Editing a nanobody against a Bosea HdeA/HdeB family protein

The target is an HdeA/HdeB family protein from an unclassified Bosea.

Target sequence: MPSSADRRSLPLAFAFLAALSASDLSPVAAQPAPSKRNWADEKCVRYGRGWSEALKRFGQAGLGPQFLARHDAFLASGCSGAHDVCARSAEELKMANIMVIVAMNAGMASTFPPFACPK

Starting nanobody, numbered sequentially rather than by an antibody scheme: QVQLQESGGGLVQAGGSLRLSCAASGRTSSIGIMGWFRQAPGKEREFVATVLWRDGITVYADFVKGRFTLSRDNAKNMVYLQMNSLKPEDTAVYYCGAIVWISERGGTKLKDYWGQGTQVTVSS

This is the structural model for those sequences.
């Protein structure tokens, strides 16, 4: 899957971050090279950042406590935990779809996010 | 199962325009996301543009910079990609993709489906 910049309503491309780098910003030049972090960890960092941004952009209204708690647990596991974040409400389904796009835009598979509903 | 059929690719000079179409058929009622990806020779497939099917929200890759517009016809399960101001670096096979919520014995999961691709070649 390609990784690429962002879109207006879901700005994952802060790339800027990148950019901002700071030297922009992100202090880009100032940061230790990501080479110390394996790709699995980097994916989780990008995904978690995207999650935080989506919550700021879209708010938490309509996102149930179980949905949020299970997603938090997934992130805390280093994105290696159970895929059991069940989206049931319209707002939860919307957020889940957003995060799939966020993941794919950042170079992850569509199955990286933890969204699944048990029977 | 969802089947996807792309069309509209071709050869065009830099600065030109093309319109890609993708028709989805089969079990389309659970499509969550539909849109376009591309793959140039020797490179990985990359995100171009998608729409959240239910909400109508579109997301574009940064390199698009307003040159491409994604639109849809929900009644026909179609998405379109209008590509303007094409550059040689847009040369790639363009794939239609759909991300679908599937109910199976183990509950509901996401599954992705891909078309066979349509070639876009932009000559300078």
């Amino acid at each position: 899957m390609p990784s690429s910049a962002d879109r207006r309503s879901l700005p994952l491309a802060f790339a800027f971050l990148a950019a901002l780098s700071a030297s922009d910003l992100s202090p880009v030049a100032a940061q230790p090279a990501p080479s110390k972090r394996n790709w699995a960890d980097e994916k989780c960092v990008r995904y978690g950042r995207g999650w935080s941004e989506a919550l700021k952009r879209f708010g938490q209204a309509g996102l149930g406590p179980q949905f949020l708690a299970r997603h938090d647990a997934f992130l805390a596991s280093g994105c290696s935990g159970a895929h059991d974040v069940c989206a049931r409400s319209a707002e939860e389904l919307k957020m889940a779809n957003i995060m799939v796009i966020v993941a794919m835009n950042a170079g992850m598979a569509s199955t990286f996010p933890p969204f699944a509903c048990p029977k | 199962q969802v089947q996807l059929q792309e069309s509209g690719g071709g050869l065009v000079q830099a600065g030109g325009s093309l319109r890609l179409s993708c028709a989805a058929s089969g079990r389309t009622s659970s499509i969550g996301i539909m849109g376009w990806f591309r793959q140039a020779p020797g490179k990985e497939r990359e995100f171009v543009a998608t729409v959240l099917w239910r909400d109508g929200i579109t997301v574009y890759a940064d390199f698009v910079k307003g040159r491409f517009t994604l639109s849809r016809d929900n009644a026909k399960n179609m998405v379109y990609l209008q590509m303007n101001s094409l550059k040689p670096e847009d040369t790639a096979v363009y794939y239609c993709g759909a991300i679908v919520w599937i109910s199976e014995r183990g509950g509901t999961k996401l599954k992705d489906y891909w078309g066979q691709g349509t070639q876009v070649t932009v000559s300078s």

All structures and binding effects here are computed predictions, not experimental measurements.

1. Q: Ile99, in the binder's CDR3, rests against target Val100 and Met104. How does I99V rate as an edit? A: Beneficial, by prediction, so it is carried forward. Val99 keeps both contacts and adds target Ser110, while the pose shifts and binder Trp101 reaches target Leu93. Trimming one carbon may let the loop settle more snugly against the target helix.

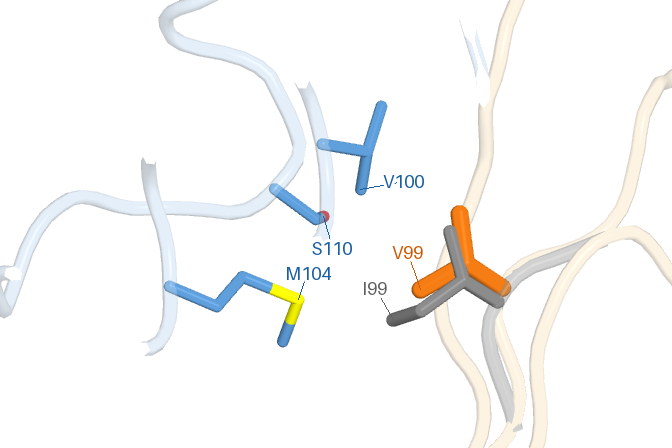
I99V beside target Val100, Met104 and Ser110, with the old side chain gray, the new one orange and target residues blue. Throughout, dashed lines are the polar contacts of just the one model drawn; the text counts only contacts that most of the models share.

2. Q: Binder Ile102, also in CDR3, has no lasting contact with the target. What happens to binding with I102D? A: Predicted binding decreases, and the edit is dropped. Aspartate finds no partner either, so the contacts do not explain the loss.

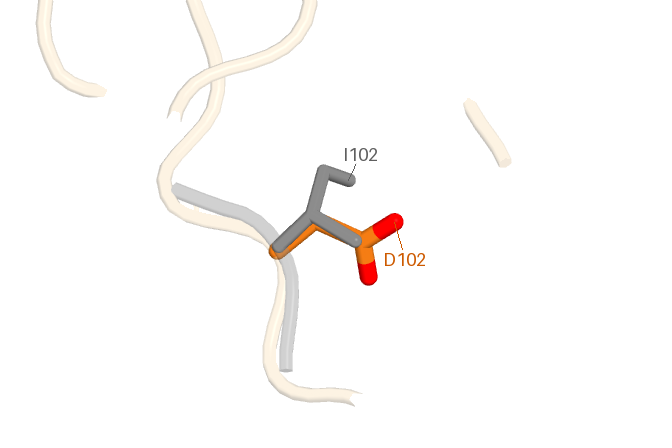
I102D, with no target residue near enough to draw.

3. Q: Ile33 in the binder's CDR1 touches target Asn97 and Ile101. How would binding shift with I33M? A: It is predicted to weaken sharply, so isoleucine stays. Methionine keeps target Ile101 but trades Asn97 for Val100, and binder Thr50 now presses on target Ile101. A compact, branched side chain may fit this helix face better than a long, flexible one.

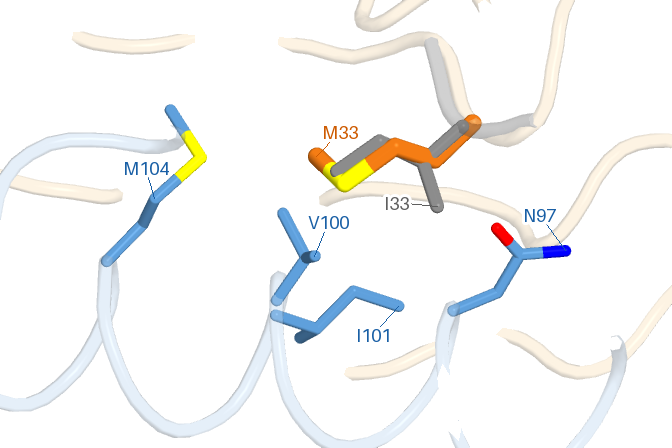
I33M with target Asn97, Val100, Ile101 and Met104.

4. Q: Binder Leu110, in CDR3, only grazes target Val100, Ser110, Thr111 and Phe115. Does L110E hurt binding? A: Yes, predicted binding suffers badly, and the edit is discarded. Glutamate makes no stable contact, and the pose moves. Binder Val99 loses target Met104, binder Trp101 loses target Leu93, and binder Thr108 swaps its backbone-to-backbone hydrogen bond with target Cys117 for a different hydrogen bond. A charge is probably unwelcome beside this largely nonpolar patch.

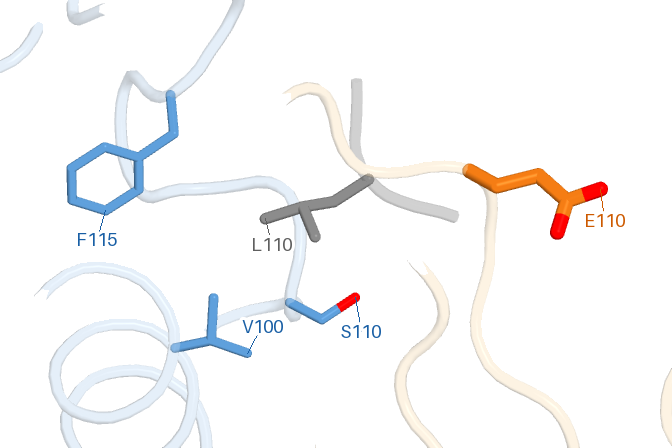
L110E with target Val100, Ser110 and Phe115.

5. Q: Leu52 in the binder's CDR2 lies against target Ile98 and Ile101. How does L52Y rate? A: Very harmful in the prediction, so leucine stays. Tyrosine leaves those isoleucines for target Lys94 and Asn97, and binder Asp55 loses its contact with that lysine. The larger ring seems unable to use leucine's hydrophobic seat.

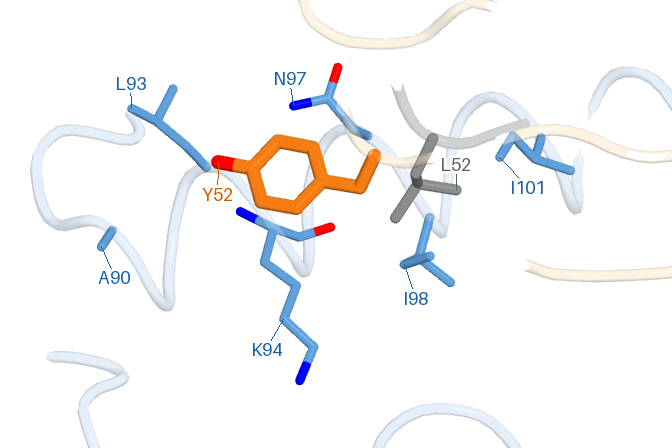
L52Y with target residues including Lys94, Asn97, Ile98 and Ile101.

6. Q: Binder Thr50, in CDR2, just brushes target Ile101. What happens if T50I is introduced? A: Computed binding falls steeply, and the edit is dropped. The new isoleucine does pack against target Ile101, but binder Phe47 loses that same residue and binder Val99 loses target Met104. The added bulk probably displaces more useful packing.

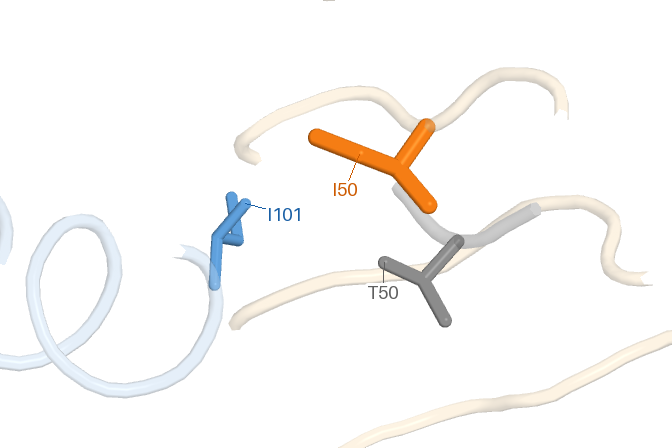
T50I beside target Ile101.

7. Q: Binder Asp55, in CDR2, sits against target Lys94. How would binding shift with D55E? A: It is expected to stay about level, and the best design so far keeps aspartate. The pose adjusts, but glutamate still meets the lysine. Either acid plausibly suits this positively charged neighbor.

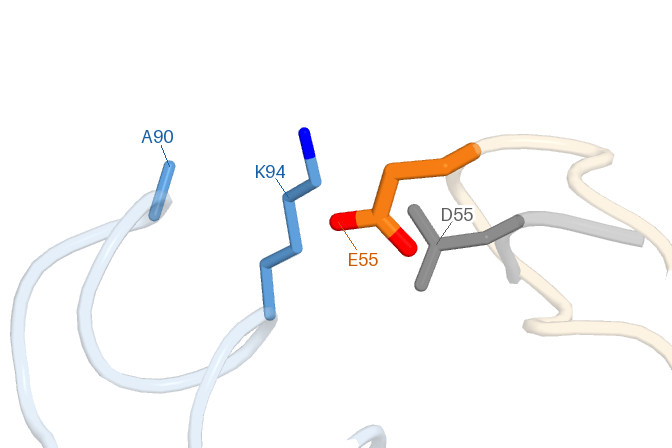
D55E with target Ala90 and Lys94.

8. Q: Binder Leu110 still only skims target Val100, Ser110, Thr111 and Phe115. Does L110F hurt binding? A: No, it is predicted to help, and it joins I99V in the best design so far. The ring packs against target Leu93, Ala96, Asn97, Val100 and Phe115. Binder Trp101 gives up target Ala96 and its hydrogen bond to Asn97 for Ala116 and Cys117; binder Leu52 gains target Lys94, and binder Trp114 loses target Met104. Phenylalanine likely fills a nonpolar hollow that leucine leaves partly empty.

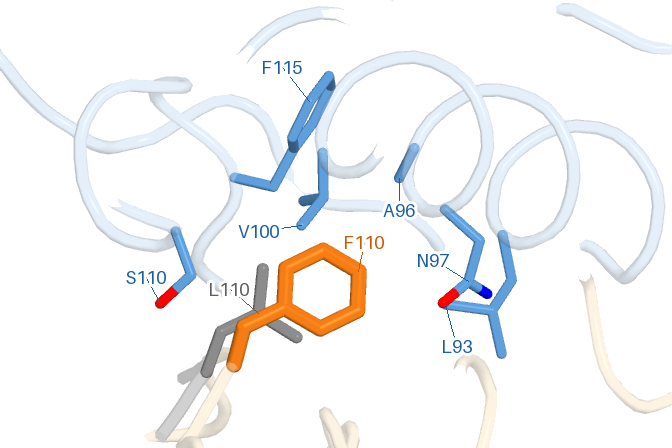
L110F with target Leu93, Ala96, Asn97, Val100, Ser110 and Phe115.

9. Q: Arg105 in the binder's CDR3 holds no steady contact with the target. How does R105G rate? A: Strongly harmful to predicted binding, so arginine stays. Glycine has no partner either, and binder Leu52 slips off target Lys94. The contacts explain little here, though glycine might make the loop too floppy.

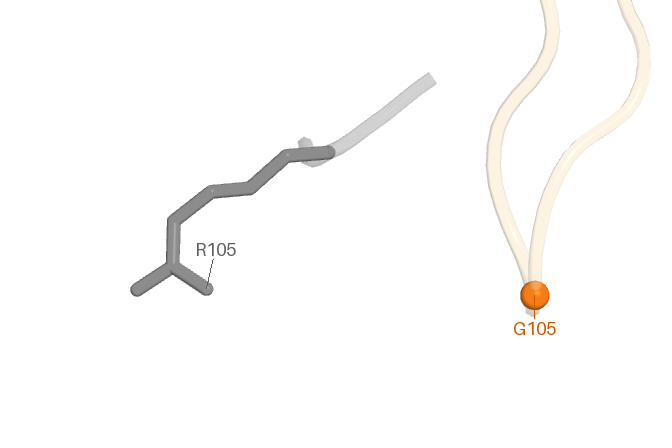
R105G, with the old binder laid onto the new pose and no target residue close enough to show.

10. Q: In CDR3, binder Thr108 shares a backbone hydrogen bond with target Cys117, and binder Phe110 nestles among target Leu93, Ala96, Asn97, Val100 and Phe115. What happens with T108K and F110D together? A: Predicted binding drops greatly, and neither edit is kept. No reliable pose emerges. Putting an acid in the ring's nonpolar site is a plausible cause, echoing L110E, but its effect cannot be separated from the lysine's.

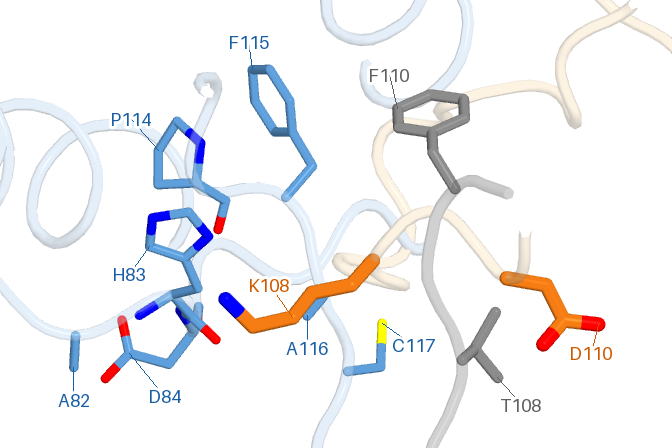
T108K and F110D laid onto the earlier design's pose, near target residues including Pro114, Phe115, Ala116 and Cys117.

11. Q: Binder Ile33 now touches target Asn97, Val100 and Ile101, and binder Val59 in CDR2 also leans on target Ile101. How would binding shift with I33M plus V59R? A: It is predicted to weaken greatly, and both are discarded. The binder cannot be placed with confidence. I33M already fares badly alone, so arginine's share is unknown, although a charge may sit poorly against isoleucine.

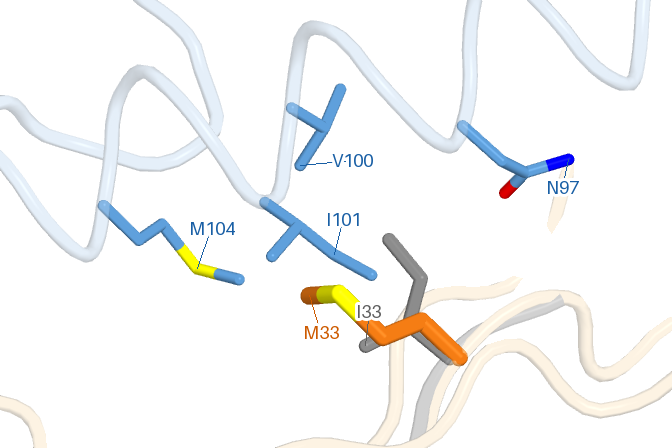
I33M laid onto the earlier design's pose, with target Asn97, Val100, Ile101 and Met104.

12. Q: Gly32 in the binder's CDR1 makes glancing contact with target Asn97. Does G32Y hurt binding? A: Yes, modelled binding suffers heavily, so glycine stays. The pose is too uncertain to read contacts from. There may simply be no room for a ring so near the target helix.

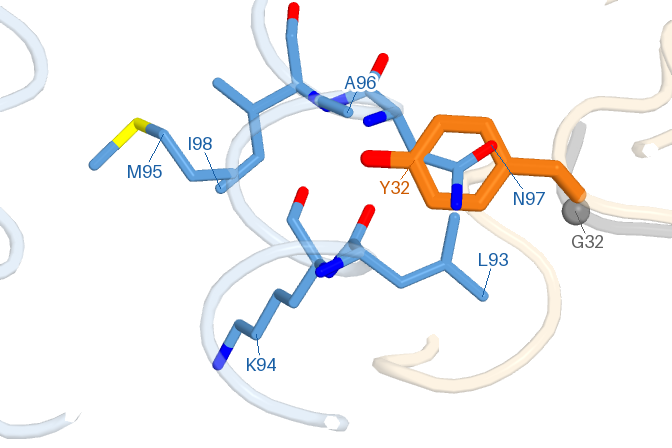
G32Y laid onto the earlier design's pose, beside target Leu93 through Ile98.

13. Q: Binder Asp112, in CDR3, forms a hydrogen bond with target Ser110. How does D112G rate? A: About neutral, by prediction, and it is not carried forward. Glycine bonds to the same serine through its backbone, which may make the acid dispensable. As the pose shifts, binder Ile33 trades target Val100 for Ile98, binder Phe37 trades target Met104 for Ile101 and Asn105, and binder Phe47 loses target Ile101.

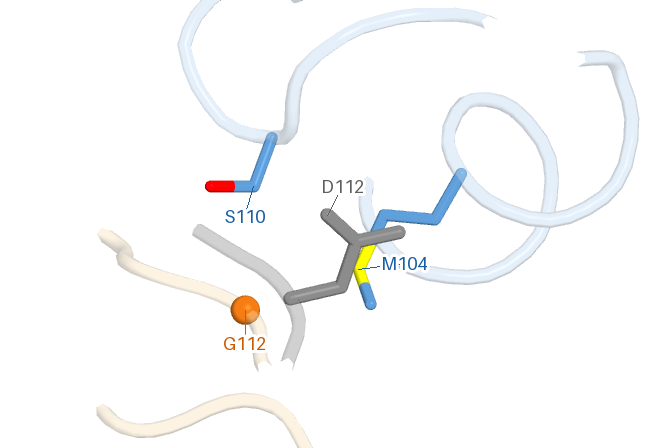
D112G with target Met104 and Ser110, the old binder laid onto the new pose.

14. Q: Neither Arg54 in the binder's CDR2 nor Val100 in its CDR3 touches the target consistently. What happens with R54K and V100G together? A: Predicted binding increases, and both join I99V and L110F in the best design so far. Neither new residue makes a steady contact, so the interface offers no direct explanation. An effect on loop shape is possible, but neither edit can be credited alone.

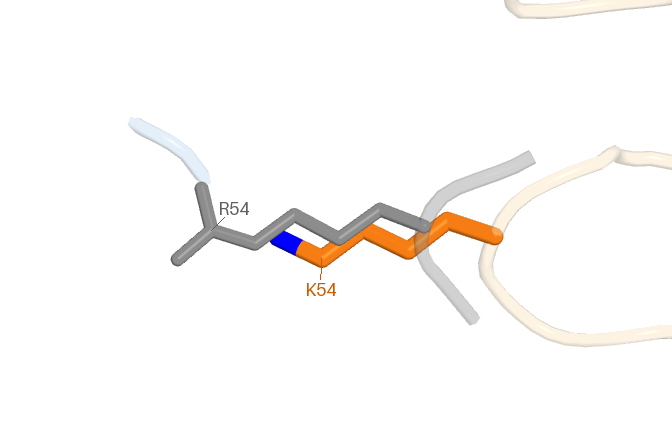
R54K, with no target residue within drawing range.

15. Q: Binder Gly107, in CDR3, lightly brushes target Cys117, Pro118 and Lys119. How would binding shift with G107P? A: It is expected to weaken severely, so glycine stays. Proline meets target Ala116 in an altered pose. Binder Ile102 gains target Ala96 and Asn97, with a backbone hydrogen bond to the latter, but binder Phe47 loses target Met104 and binder Leu52 loses target Lys94 and Ile98. Proline's restricted backbone probably reshapes the loop at the expense of distant packing.

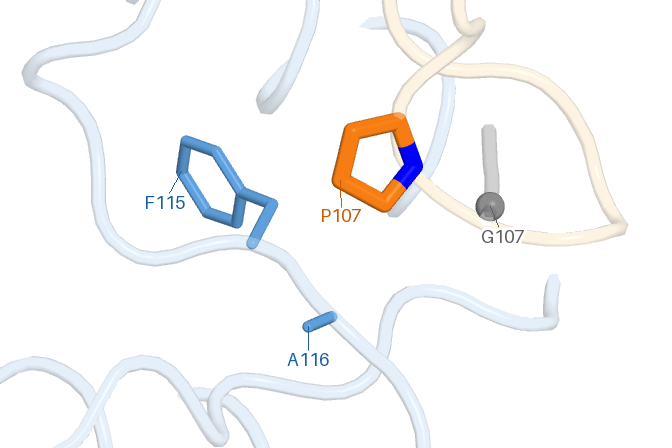
G107P with target Phe115 and Ala116, the old binder laid onto the new pose.

16. Q: Binder Gly32 lies just within reach of target Asn97. Does G32V hurt binding? A: Yes, predicted binding suffers, and the edit is dropped. Valine packs against that asparagine, but binder Phe110 loses it as the pose moves. Binder Leu52 and Ile57 also part from target Lys94 and Phe58, respectively. Together with G32Y, this suggests a position that needs glycine's small size or backbone freedom.

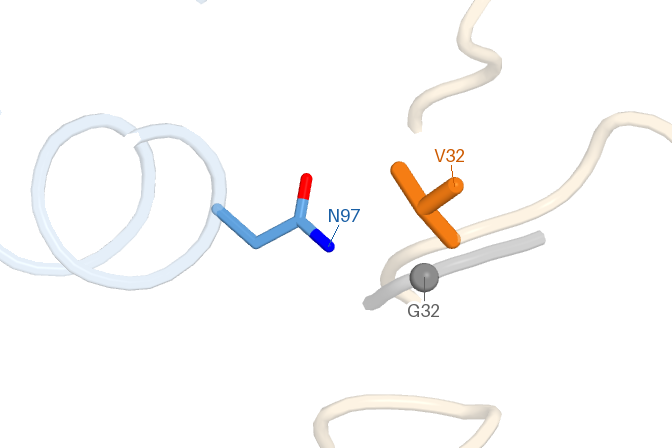
G32V beside target Asn97.

17. Q: In the best design so far, binder Leu52 spans target Lys94, Asn97, Ile98 and Ile101. How does L52Y rate in this setting? A: Very harmful to predicted binding again, so leucine stays. Tyrosine keeps only target Lys94 and Asn97. The pose shifts, and binder Asp55, Ile57 and Val99 lose target Lys94, Phe58 and Met104, respectively. The repeat supports the idea that this position needs to reach the target's isoleucines.

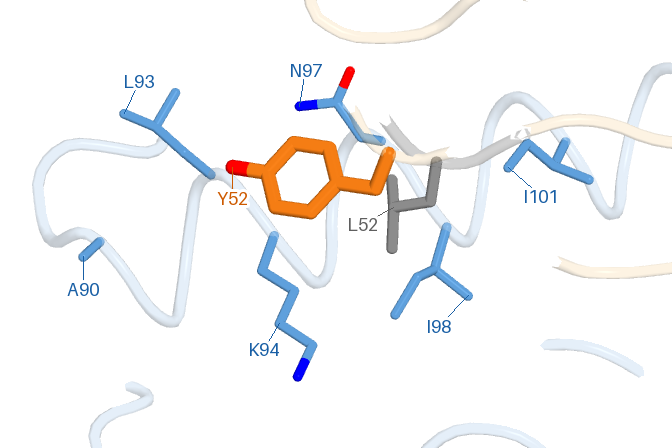
L52Y with target Ala90, Leu93, Lys94, Asn97, Ile98 and Ile101.

18. Q: Binder Trp101, in CDR3, lies across target Leu93, Phe115, Ala116 and Cys117. What happens with W101L? A: Computed binding decreases sharply, so tryptophan stays. Leucine merely grazes target Leu93, and binder Leu52 and Ile57 lose target Lys94 and Phe58. The broad indole ring probably bridges the target's helix and loop in a way leucine cannot.

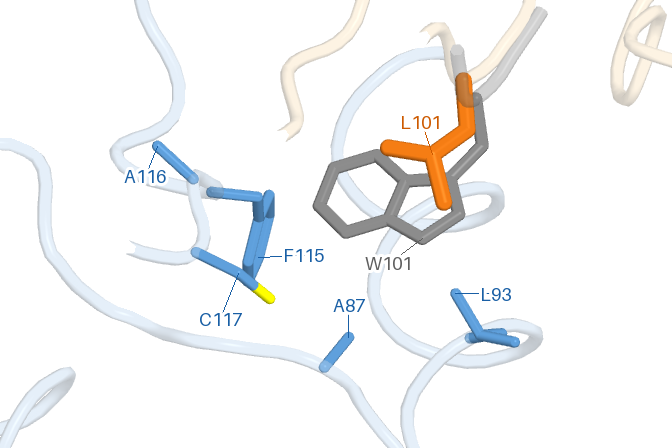
W101L with target Ala87, Leu93, Phe115, Ala116 and Cys117.

The best design overall carries R54K, I99V, V100G and L110F. It is predicted to bind far better than the starting nanobody, and its interface is modelled with confidence.

Final sequence: QVQLQESGGGLVQAGGSLRLSCAASGRTSSIGIMGWFRQAPGKEREFVATVLWKDGITVYADFVKGRFTLSRDNAKNMVYLQMNSLKPEDTAVYYCGAVGWISERGGTKFKDYWGQGTQVTVSS

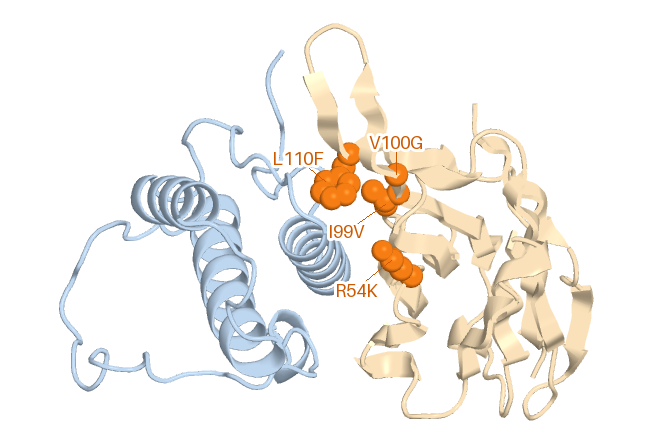
The whole final complex, with the target pale blue, the binder pale orange and side chains that differ from the start as orange spheres.

The predictions favor a binder that covers the target's helical face around Ile98, Val100, Ile101 and Met104 with closely fitted nonpolar side chains. On the binder, these are branched Ile33, Leu52, Val59 and Val99, backed by framework Phe37 and Phe47. Large aromatics are favored at binder positions 101 and 110, where tryptophan and phenylalanine reach both the helix and the loop carrying target Phe115.

Around that core, binder Ile57 touches target Phe58, binder Asp55 forms a salt bridge with target Lys94, and binder Thr108 pairs backbones with target Cys117. Glutamate serves about equally at binder position 55, and either aspartate or glycine at position 112 can hydrogen-bond to target Ser110. Binder Lys54 and Gly100 are favored as a pair, for unclear reasons.

The predictions disfavor an acid at binder position 110, longer or bulkier side chains at 32, 33, 50 and 52, leucine at 101 and proline at 107. They also disfavor I102D and R105G, so a residue with no steady target contact is not necessarily free to change.